Fitting a nanobody to an arginine-rich site on a 4,5-dioxygenase

This site on a 4,5-dioxygenase from Pseudomonadota poses a mixed chemical problem. Helical arginines sit close to exposed hydrophobic side chains, beside a loop lined with polar groups. A binder has to accommodate charge, greasy surface and hydrogen bonding within one small area.

The target sequence: MTSYKINEVINYHAHIYFDDFITRRLARELRSNLNNNFNIKLGGWKNNPVGPHTKPMYMVVFGSKLFPNLVPWLMLNRNGLSILIHPQTNDEMLDHTEHCIWMGKALYLDTEKLN

The starting nanobody: DVQLVESGGGLVQAGGSLRLSCAASGFTVIDANMYWGRQAPGKGREWVSGILKGASSGAYASSVKGRFTISRDNAKNTLYLQMNNLKPEDTALYYCVKEKDDDDDDDTDADGFDYWGQGTQVTVSS

Modelled complex:
């Protein structure tokens, strides 16, 4: 039986999705709150789908130390937004498929855009 | 060169109606994400109603849904807010707002890229 080791996780990504006017306003507010409350790295605001992501989104990069505080905070404060959370490893396909979690509505990912 | 000039505010009795106008220059209103914001005395700014580039209908804050209607007139390059059944809590300075263009994927623009007009005062008496 093969078991994956958590110390091989480089960091974690959270992707915050939006598409209509209301979800854009919620995502902007969440982005500000994330930046003010946590030591994270924000990726760019992507108004057009990029990579495997089929809706506009932005990325949040965070380390394993922050996971037990940030992830529950997102559960409570996402305001209905869909969020993909996954580890960053050397296997992007597994990161986005078998090893990810979704908060809220799980969205379609275009995995053909991954290696 | 983005300019936004609001008009149409005034004093109105509760239950009344007003239509706000936002004359835009420096861009085409149909090609921009736009919204109406407001600020009541002693309170922060809040969004009221918005319409995204290419959308056929707008979105509304729960406090105004069913009473307010956002629309655009491409020929006049103007954004409108029709406000019906006005209530005293609608009293505020109303702003026309343009978001930065959708095609910009640079995150350095996140908080500084909304363009705000000077505002037009709406006062609803009981």
């Amino acid at each position: 039986m093969t078991s994956y080791k958590i110390n091989e996780v480089i960091n974690y990504h959270a992707h915050i999705y939006f598409d209509d006017f209301i979800t854009r306003r919620l995502a902007r507010e969440l982005r500000s709150n994330l930046n003010n409350n946590f030591n994270i790295k924000l990726g760019g605001w992507k108004n057009n789908p990029v990579g495997p992501h089929t809706k506009p989104m932005y990325m949040v990069v965070f380390g394993s130390k922050l996971f037990p505080n940030l992830v529950p905070w997102l559960m409570l404060n996402r305001n209905g937004l869909s969020i993909l959370i996954h580890p960053q490893t050397n296997d992007e396909m597994l990161d986005h498929t078998e090893h990810c979690i979704w908060m809220g509505k799980a969205l379609y990912l275009d995995t053909e855009k991954l290696n | 060169d983005v300019q936004l000039v609001e008009s149409g505010g005034g004093l109105v009795q509760a239950g009344g109606s007003l239509r706000l106008s936002c004359a835009a220059s420096g861009f085409t209103v149909i090609d921009a994400n736009m919204y109406w914001g407001r600020q009541a005395p002693g309170k922060g700014r809040e969004w009221v109603s918005g319409i995204l580039k290419g959308a056929s209908s707008g979105a509304y804050a729960s406090s105004v849904k069913g009473r307010f209607t956002i629309s655009r007139d491409n020929a006049k390059n103007t954004l409108y807010l029709q406000m019906n059944n006005l209530k005293p809590e609608d009293t505020a300075l109303y702003y026309c707002v343009k978001e930065k263009d959708d095609d910009d994927d640079d995150d350095t623009d996140a908080d500084g890229f909304d363009y705000w007009g000077q505002g037009t005062q709406v006062t609803v008496s009981s």

Numbering runs sequentially along each chain, without an antibody scheme. Initially, binder Y35, W47, L52 and A59 gather around target F21, while binder E99 and D114 pair with the arginines. All structures and binding effects here are computed, and none has been tested experimentally. Each trial edits the parent, meaning the best nanobody so far.

What happens with G to L at position 50 in CDR2 and A to G at position 110 in CDR3? Prediction: The pair is expected to reduce affinity sharply. In the parent, G50 grazes target F21 and A110 grazes target R31. The variant has no reliable pose, and this trial cannot separate the edits.

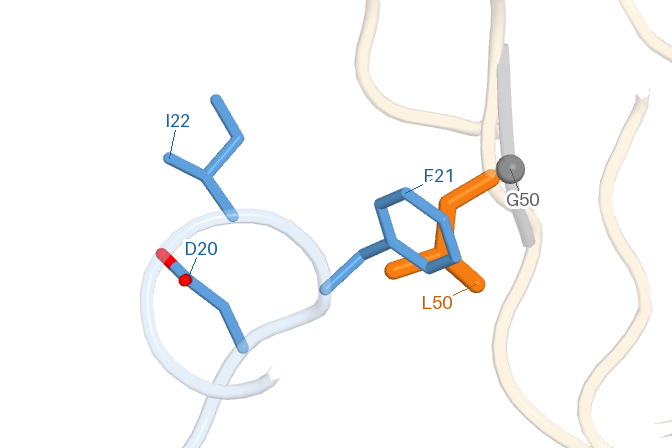
G to L at position 50 on the parent's pose, near target D20, F21 and I22, with the old side chain gray, the new orange and target residues blue. Dashes in these pictures mark polar contacts in a single prediction; the text counts only contacts that most of the models share.

How does G to V at position 50 fare alone? Prediction: It is predicted to impair binding severely. The light touch on target F21 gives way to an uncertain pose. Glycine has no side chain, so there may be no room here for a branched one.

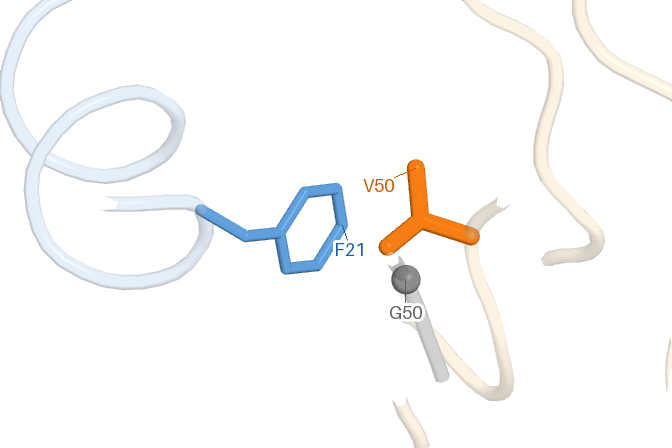
G to V at position 50, beside target F21.

What about S to G at position 56 in CDR2? Prediction: Expected affinity is essentially unchanged. Neither residue keeps steady contact with the target, although binder L52 loses its packing against target R24. The parent stays.

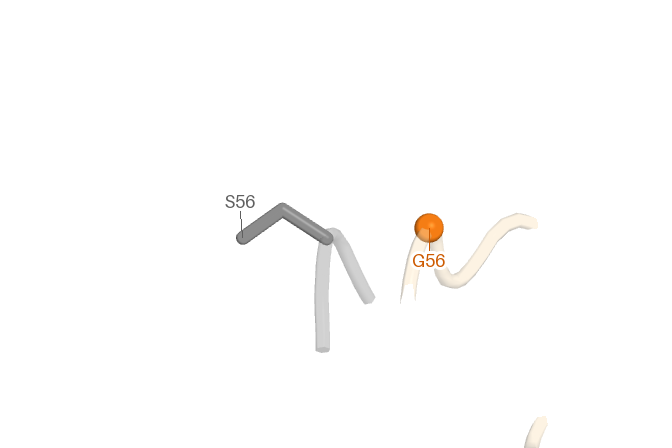
S to G at position 56, with no target residue close enough to draw.

What comes of G to D at position 50 with A to W at position 110? Prediction: Together they are predicted to impair binding greatly. Slight contacts with target F21 and R31 give way to no dependable pose. Charge beside the phenyl ring or bulk near the arginine could be responsible.

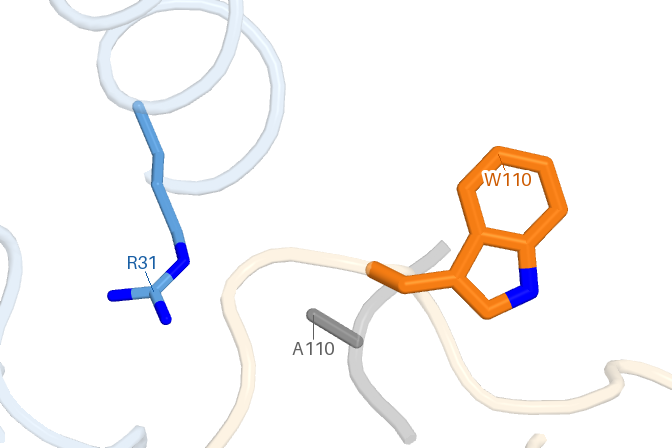
A to W at position 110 on the parent's pose, near target R31.

How does A to P at position 110 fare? Prediction: This edit is expected to enhance affinity. Where alanine brushed target R31, proline packs against target S32. Binder D104 gains a backbone hydrogen bond with target W45, and binder D107 one to target R31. Proline restricts backbone motion and may help organize CDR3. This becomes the parent.

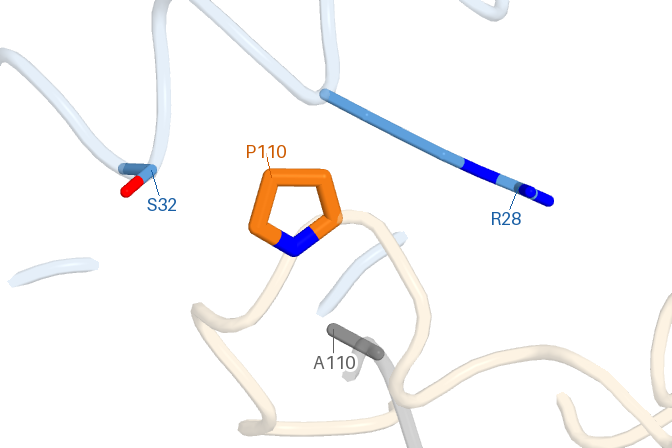
A to P at position 110 in the new pose, with target R28 and S32.

What does G to L at position 50 do by itself? Prediction: A large reduction in affinity is expected. Again the glancing contact with target F21 is replaced by an unresolved pose. Leucine needs no accompanying edit to do this, which supports the idea of limited space.

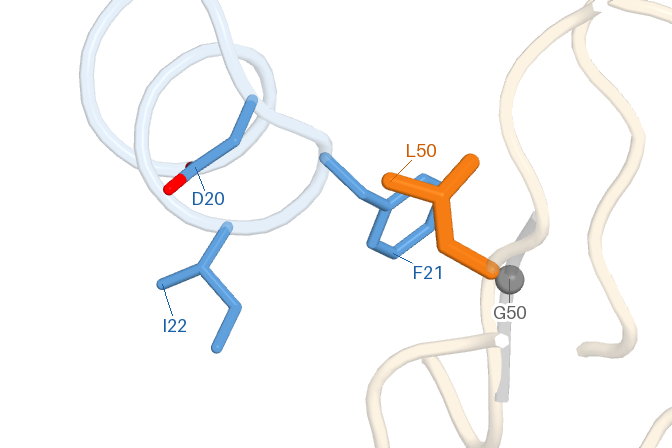
G to L at position 50 on the parent's pose, near target D20, F21 and I22.

What follows from D to Q at position 103 and F to E at position 113, both in CDR3? Prediction: The combination is predicted to impair binding badly. In the parent, D103 hydrogen bonds to the backbone of target N47, and F113 packs against target R28 and W45. No credible pose remains. Losing the aromatic ring is a plausible cause, but neither edit is isolated.

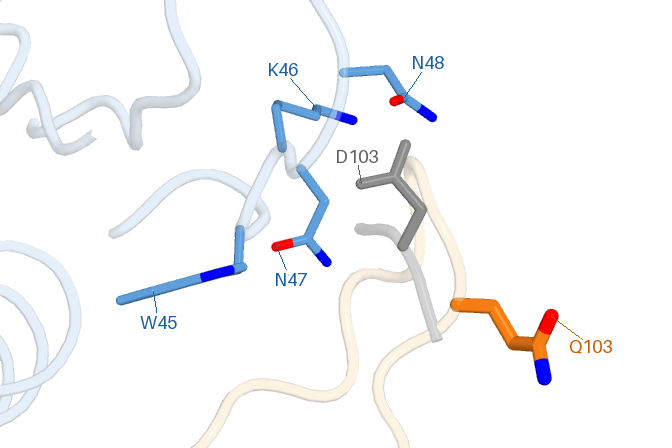
D to Q at position 103, with target W45, K46, N47 and N48.

And D to I at position 105 in CDR3? Prediction: Isoleucine is predicted to improve binding. Aspartate made backbone hydrogen bonds with target R31 and W45, whereas isoleucine packs on W45, plausibly a better use of that nonpolar ring. The pose shifts, and binder D102 gains packing and hydrogen bonds with target N47. The backbone bonds from binder D104 and D107 disappear, as does the salt bridge from binder E99 to target R25. The edit is carried forward.

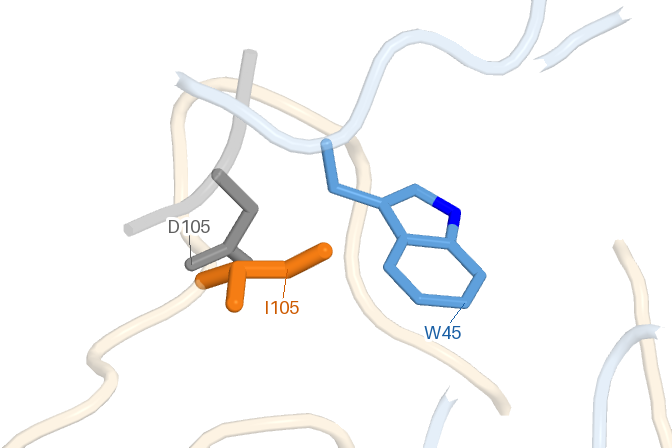
D to I at position 105, beside target W45.

What is the effect of F to Y at position 113? Prediction: It is expected to reduce affinity. Both rings pack on target R28 and W45, but tyrosine trades packing on target R31 for a hydrogen bond. That bond may not repay the cost of taking a hydroxyl out of water in this setting.

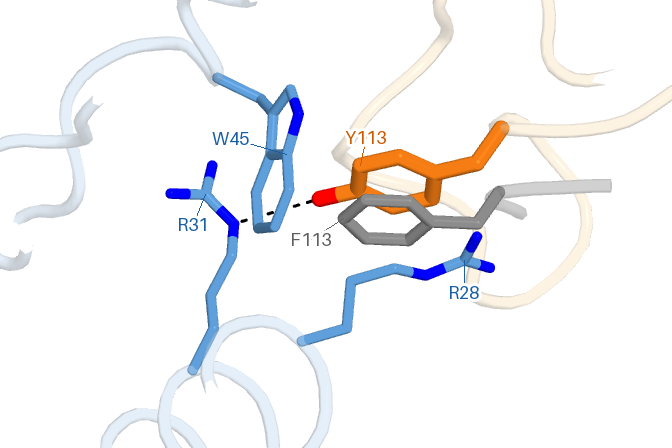
F to Y at position 113, with target R28, R31 and W45.

How about L to E at position 52 in CDR2? Prediction: This is predicted to impair binding substantially. Leucine packs on target D20, F21 and R24. Glutamate still packs on D20 and F21, and adds a salt bridge to R24 and a hydrogen bond to the F21 backbone. However, binder A59, I105 and F113 all lose packing. A charge beside acidic D20 and hydrophobic F21 may cost more than the new bonds return.

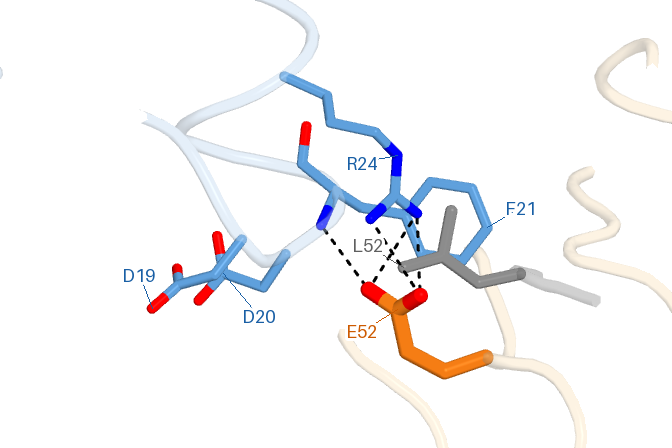
L to E at position 52, with target D19, D20, F21 and R24.

What does D to E at position 114 in CDR3 bring? Prediction: Affinity is expected to fall steeply. Aspartate pairs with target R28. The longer glutamate also reaches target R25, while binder E99 loses its bridge to R28. Since charge is unchanged, the geometry of the acid seems to matter.

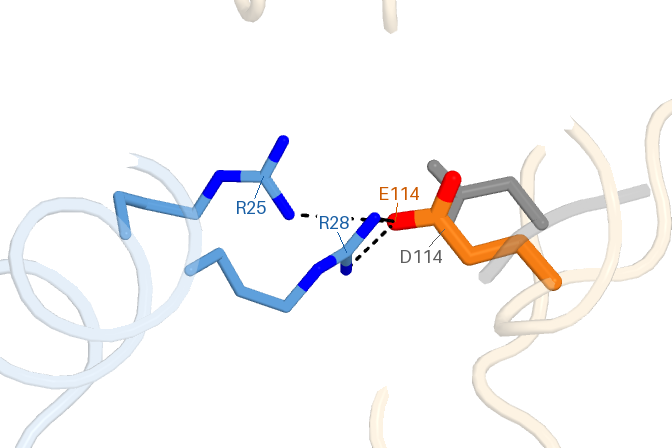
D to E at position 114, with target R25 and R28.

What happens when D to S at position 107 in CDR3 accompanies F to Y at position 113? Prediction: The pair is predicted to improve binding. Position 107 exchanges a salt bridge with target R31 for a backbone hydrogen bond, and Y113 again hydrogen bonds to R31. Binder E99 regains target R25, and the backbones of binder K100 and D102 bond to target N47, replacing earlier D102 bonds.

Tyrosine alone was unfavorable on the same parent, so serine makes the difference in this background, perhaps by easing repulsion within the acidic loop. Serine alone is untested. Both edits join the parent.

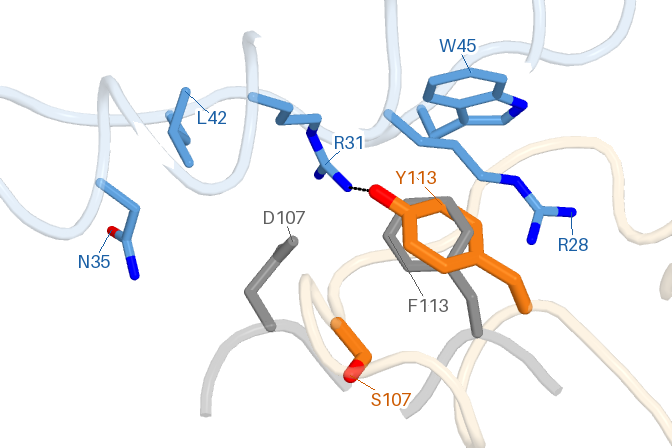
F to Y at position 113 and D to S at position 107, with target R28, R31, N35, L42 and W45.

What about D to P at position 103 and D to Y at position 106, both in CDR3? Prediction: These edits are expected to reduce affinity. D103 hydrogen bonded to target N47 and N48, while proline packs on target W45. Position 106 swaps a backbone bond to target R31 for packing on target G43 and G44. The new packing may not compensate for the lost bonds, though either edit could be responsible.

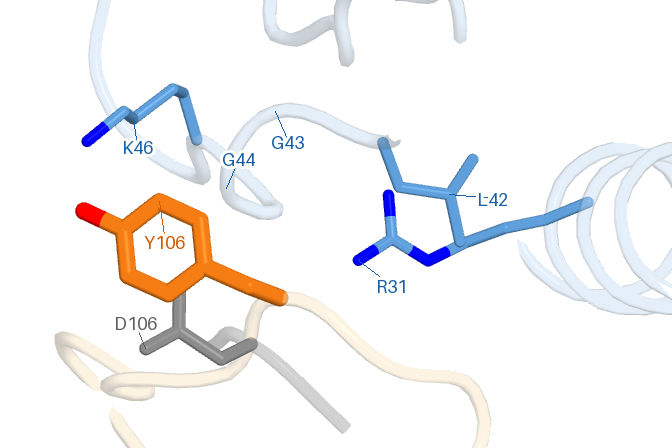
D to Y at position 106, with target R31, L42, G43, G44 and K46.

How does Y to I at position 35 in CDR1 fare? Prediction: It is predicted to impair binding strongly. Tyrosine packs on target F21 and R25, but isoleucine reaches only F21, and binder A59 loses target I22. The longer, flat ring probably spans this patch better.

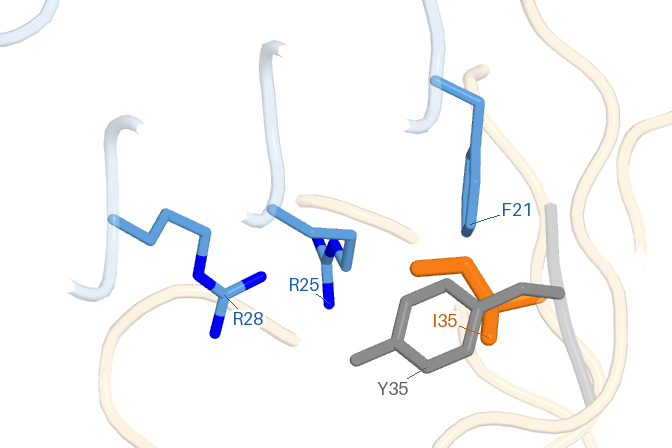
Y to I at position 35, with target F21, R25 and R28.

What results from K to Y at position 100 in CDR3 plus D to E at position 114? Prediction: Expected affinity drops markedly. The backbone bond from K100 to target N47 dwindles to a faint touch. E114 again bridges target R25 as well as R28. Glutamate was already unfavorable alone, so the tyrosine's share is unclear.

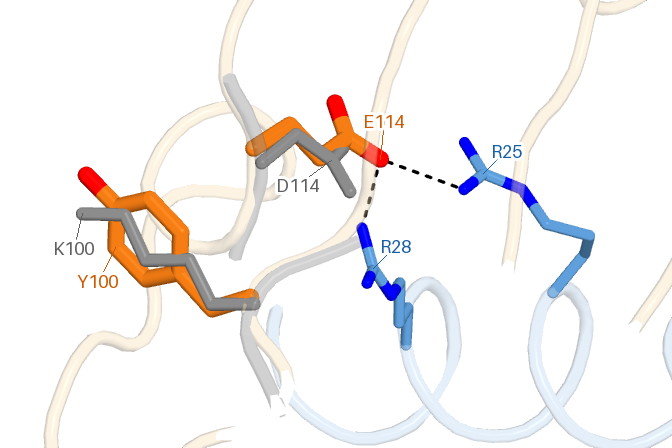
D to E at position 114 and K to Y at position 100, with target R25 and R28.

And Y to G at position 113? Prediction: This edit is expected to reduce affinity greatly. Glycine gives up the packing on target R28 and W45 and the hydrogen bond to target R31. The pose shifts, and binder K100, D102 and D103 lose backbone bonds to target N47. The ring appears to brace CDR3 between the target's helix and loop.

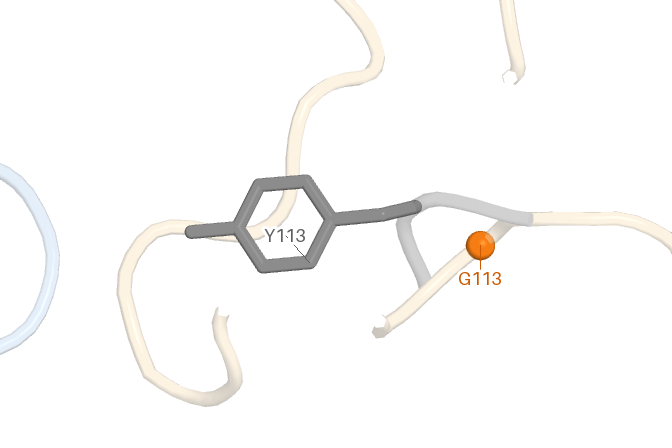
Y to G at position 113 in the new pose, with no target residue close enough to draw.

What comes of G to L at position 50 with D to W at position 106? Prediction: Binding is predicted to be heavily impaired. The parent's G50 skims target F21 and its D106 backbone bonds to target R31, but the variant has no trustworthy pose. Leucine did this alone, so little can be learned about tryptophan.

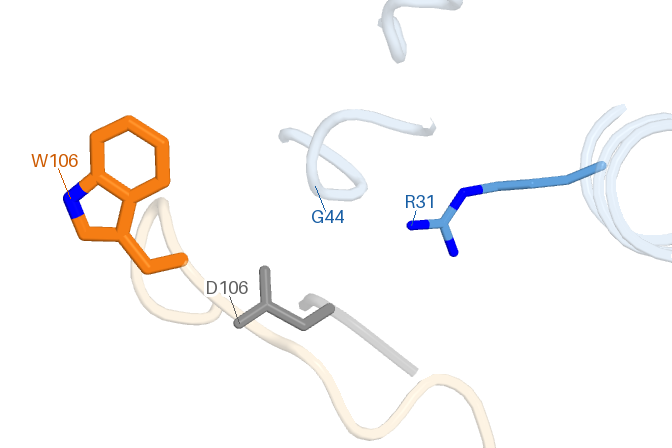
D to W at position 106 on the parent's pose, with target R31 and G44.

What does E to Y at position 99 in CDR3 do? Prediction: It is expected to reduce affinity drastically. Salt bridges with target R24, R25 and R28 give way to packing on target F21 and R24, and binder Y35 and W47 lose hold of R25. A neutral ring probably cannot replace an acid amid so much positive charge.

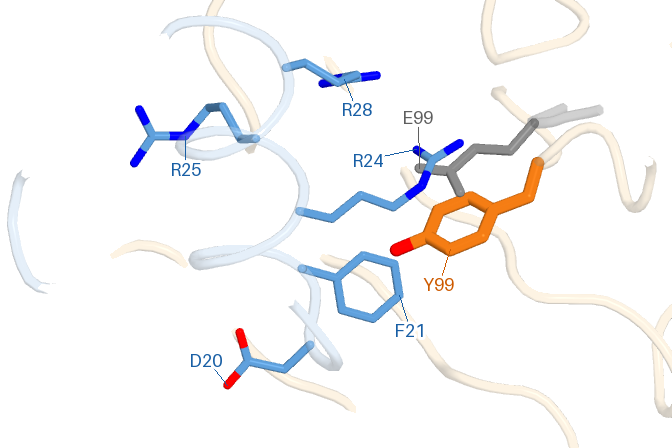
E to Y at position 99, with target D20, F21, R24, R25 and R28.

The best design comes from trial 12 and carries D to I at position 105, D to S at position 107, A to P at position 110 and F to Y at position 113. It has a confidently modelled interface and is predicted to improve binding greatly over the start.

Its sequence: DVQLVESGGGLVQAGGSLRLSCAASGFTVIDANMYWGRQAPGKGREWVSGILKGASSGAYASSVKGRFTISRDNAKNTLYLQMNNLKPEDTALYYCVKEKDDDDIDSTDPDGYDYWGQGTQVTVSS

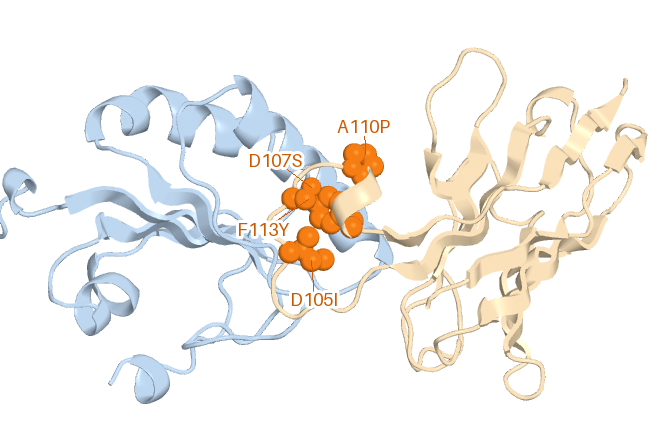
The final complex, with the target pale blue, the binder pale orange and side chains that differ from the start as orange spheres.

Against this target, the predictions favor covering F21 and I22 with aromatic and nonpolar side chains, supplied by binder Y35, framework W47, L52 and A59, with glycine kept at position 50. The target's R24, R25 and R28 call for well-placed acids: glutamate at binder position 99 and aspartate at 114.

In the rest of CDR3, the predictions favor isoleucine at 105 against target W45, proline at 110, and an aromatic ring at 113, with tyrosine favored when paired with serine at 107. Backbone hydrogen bonds to target R31, W45 and N47 complete the interface. They disfavor side chains at binder position 50, an acid at 52, a longer acid at 114, and loss of the rings at 35 and 113. An extra salt bridge is not enough by itself to raise predicted affinity.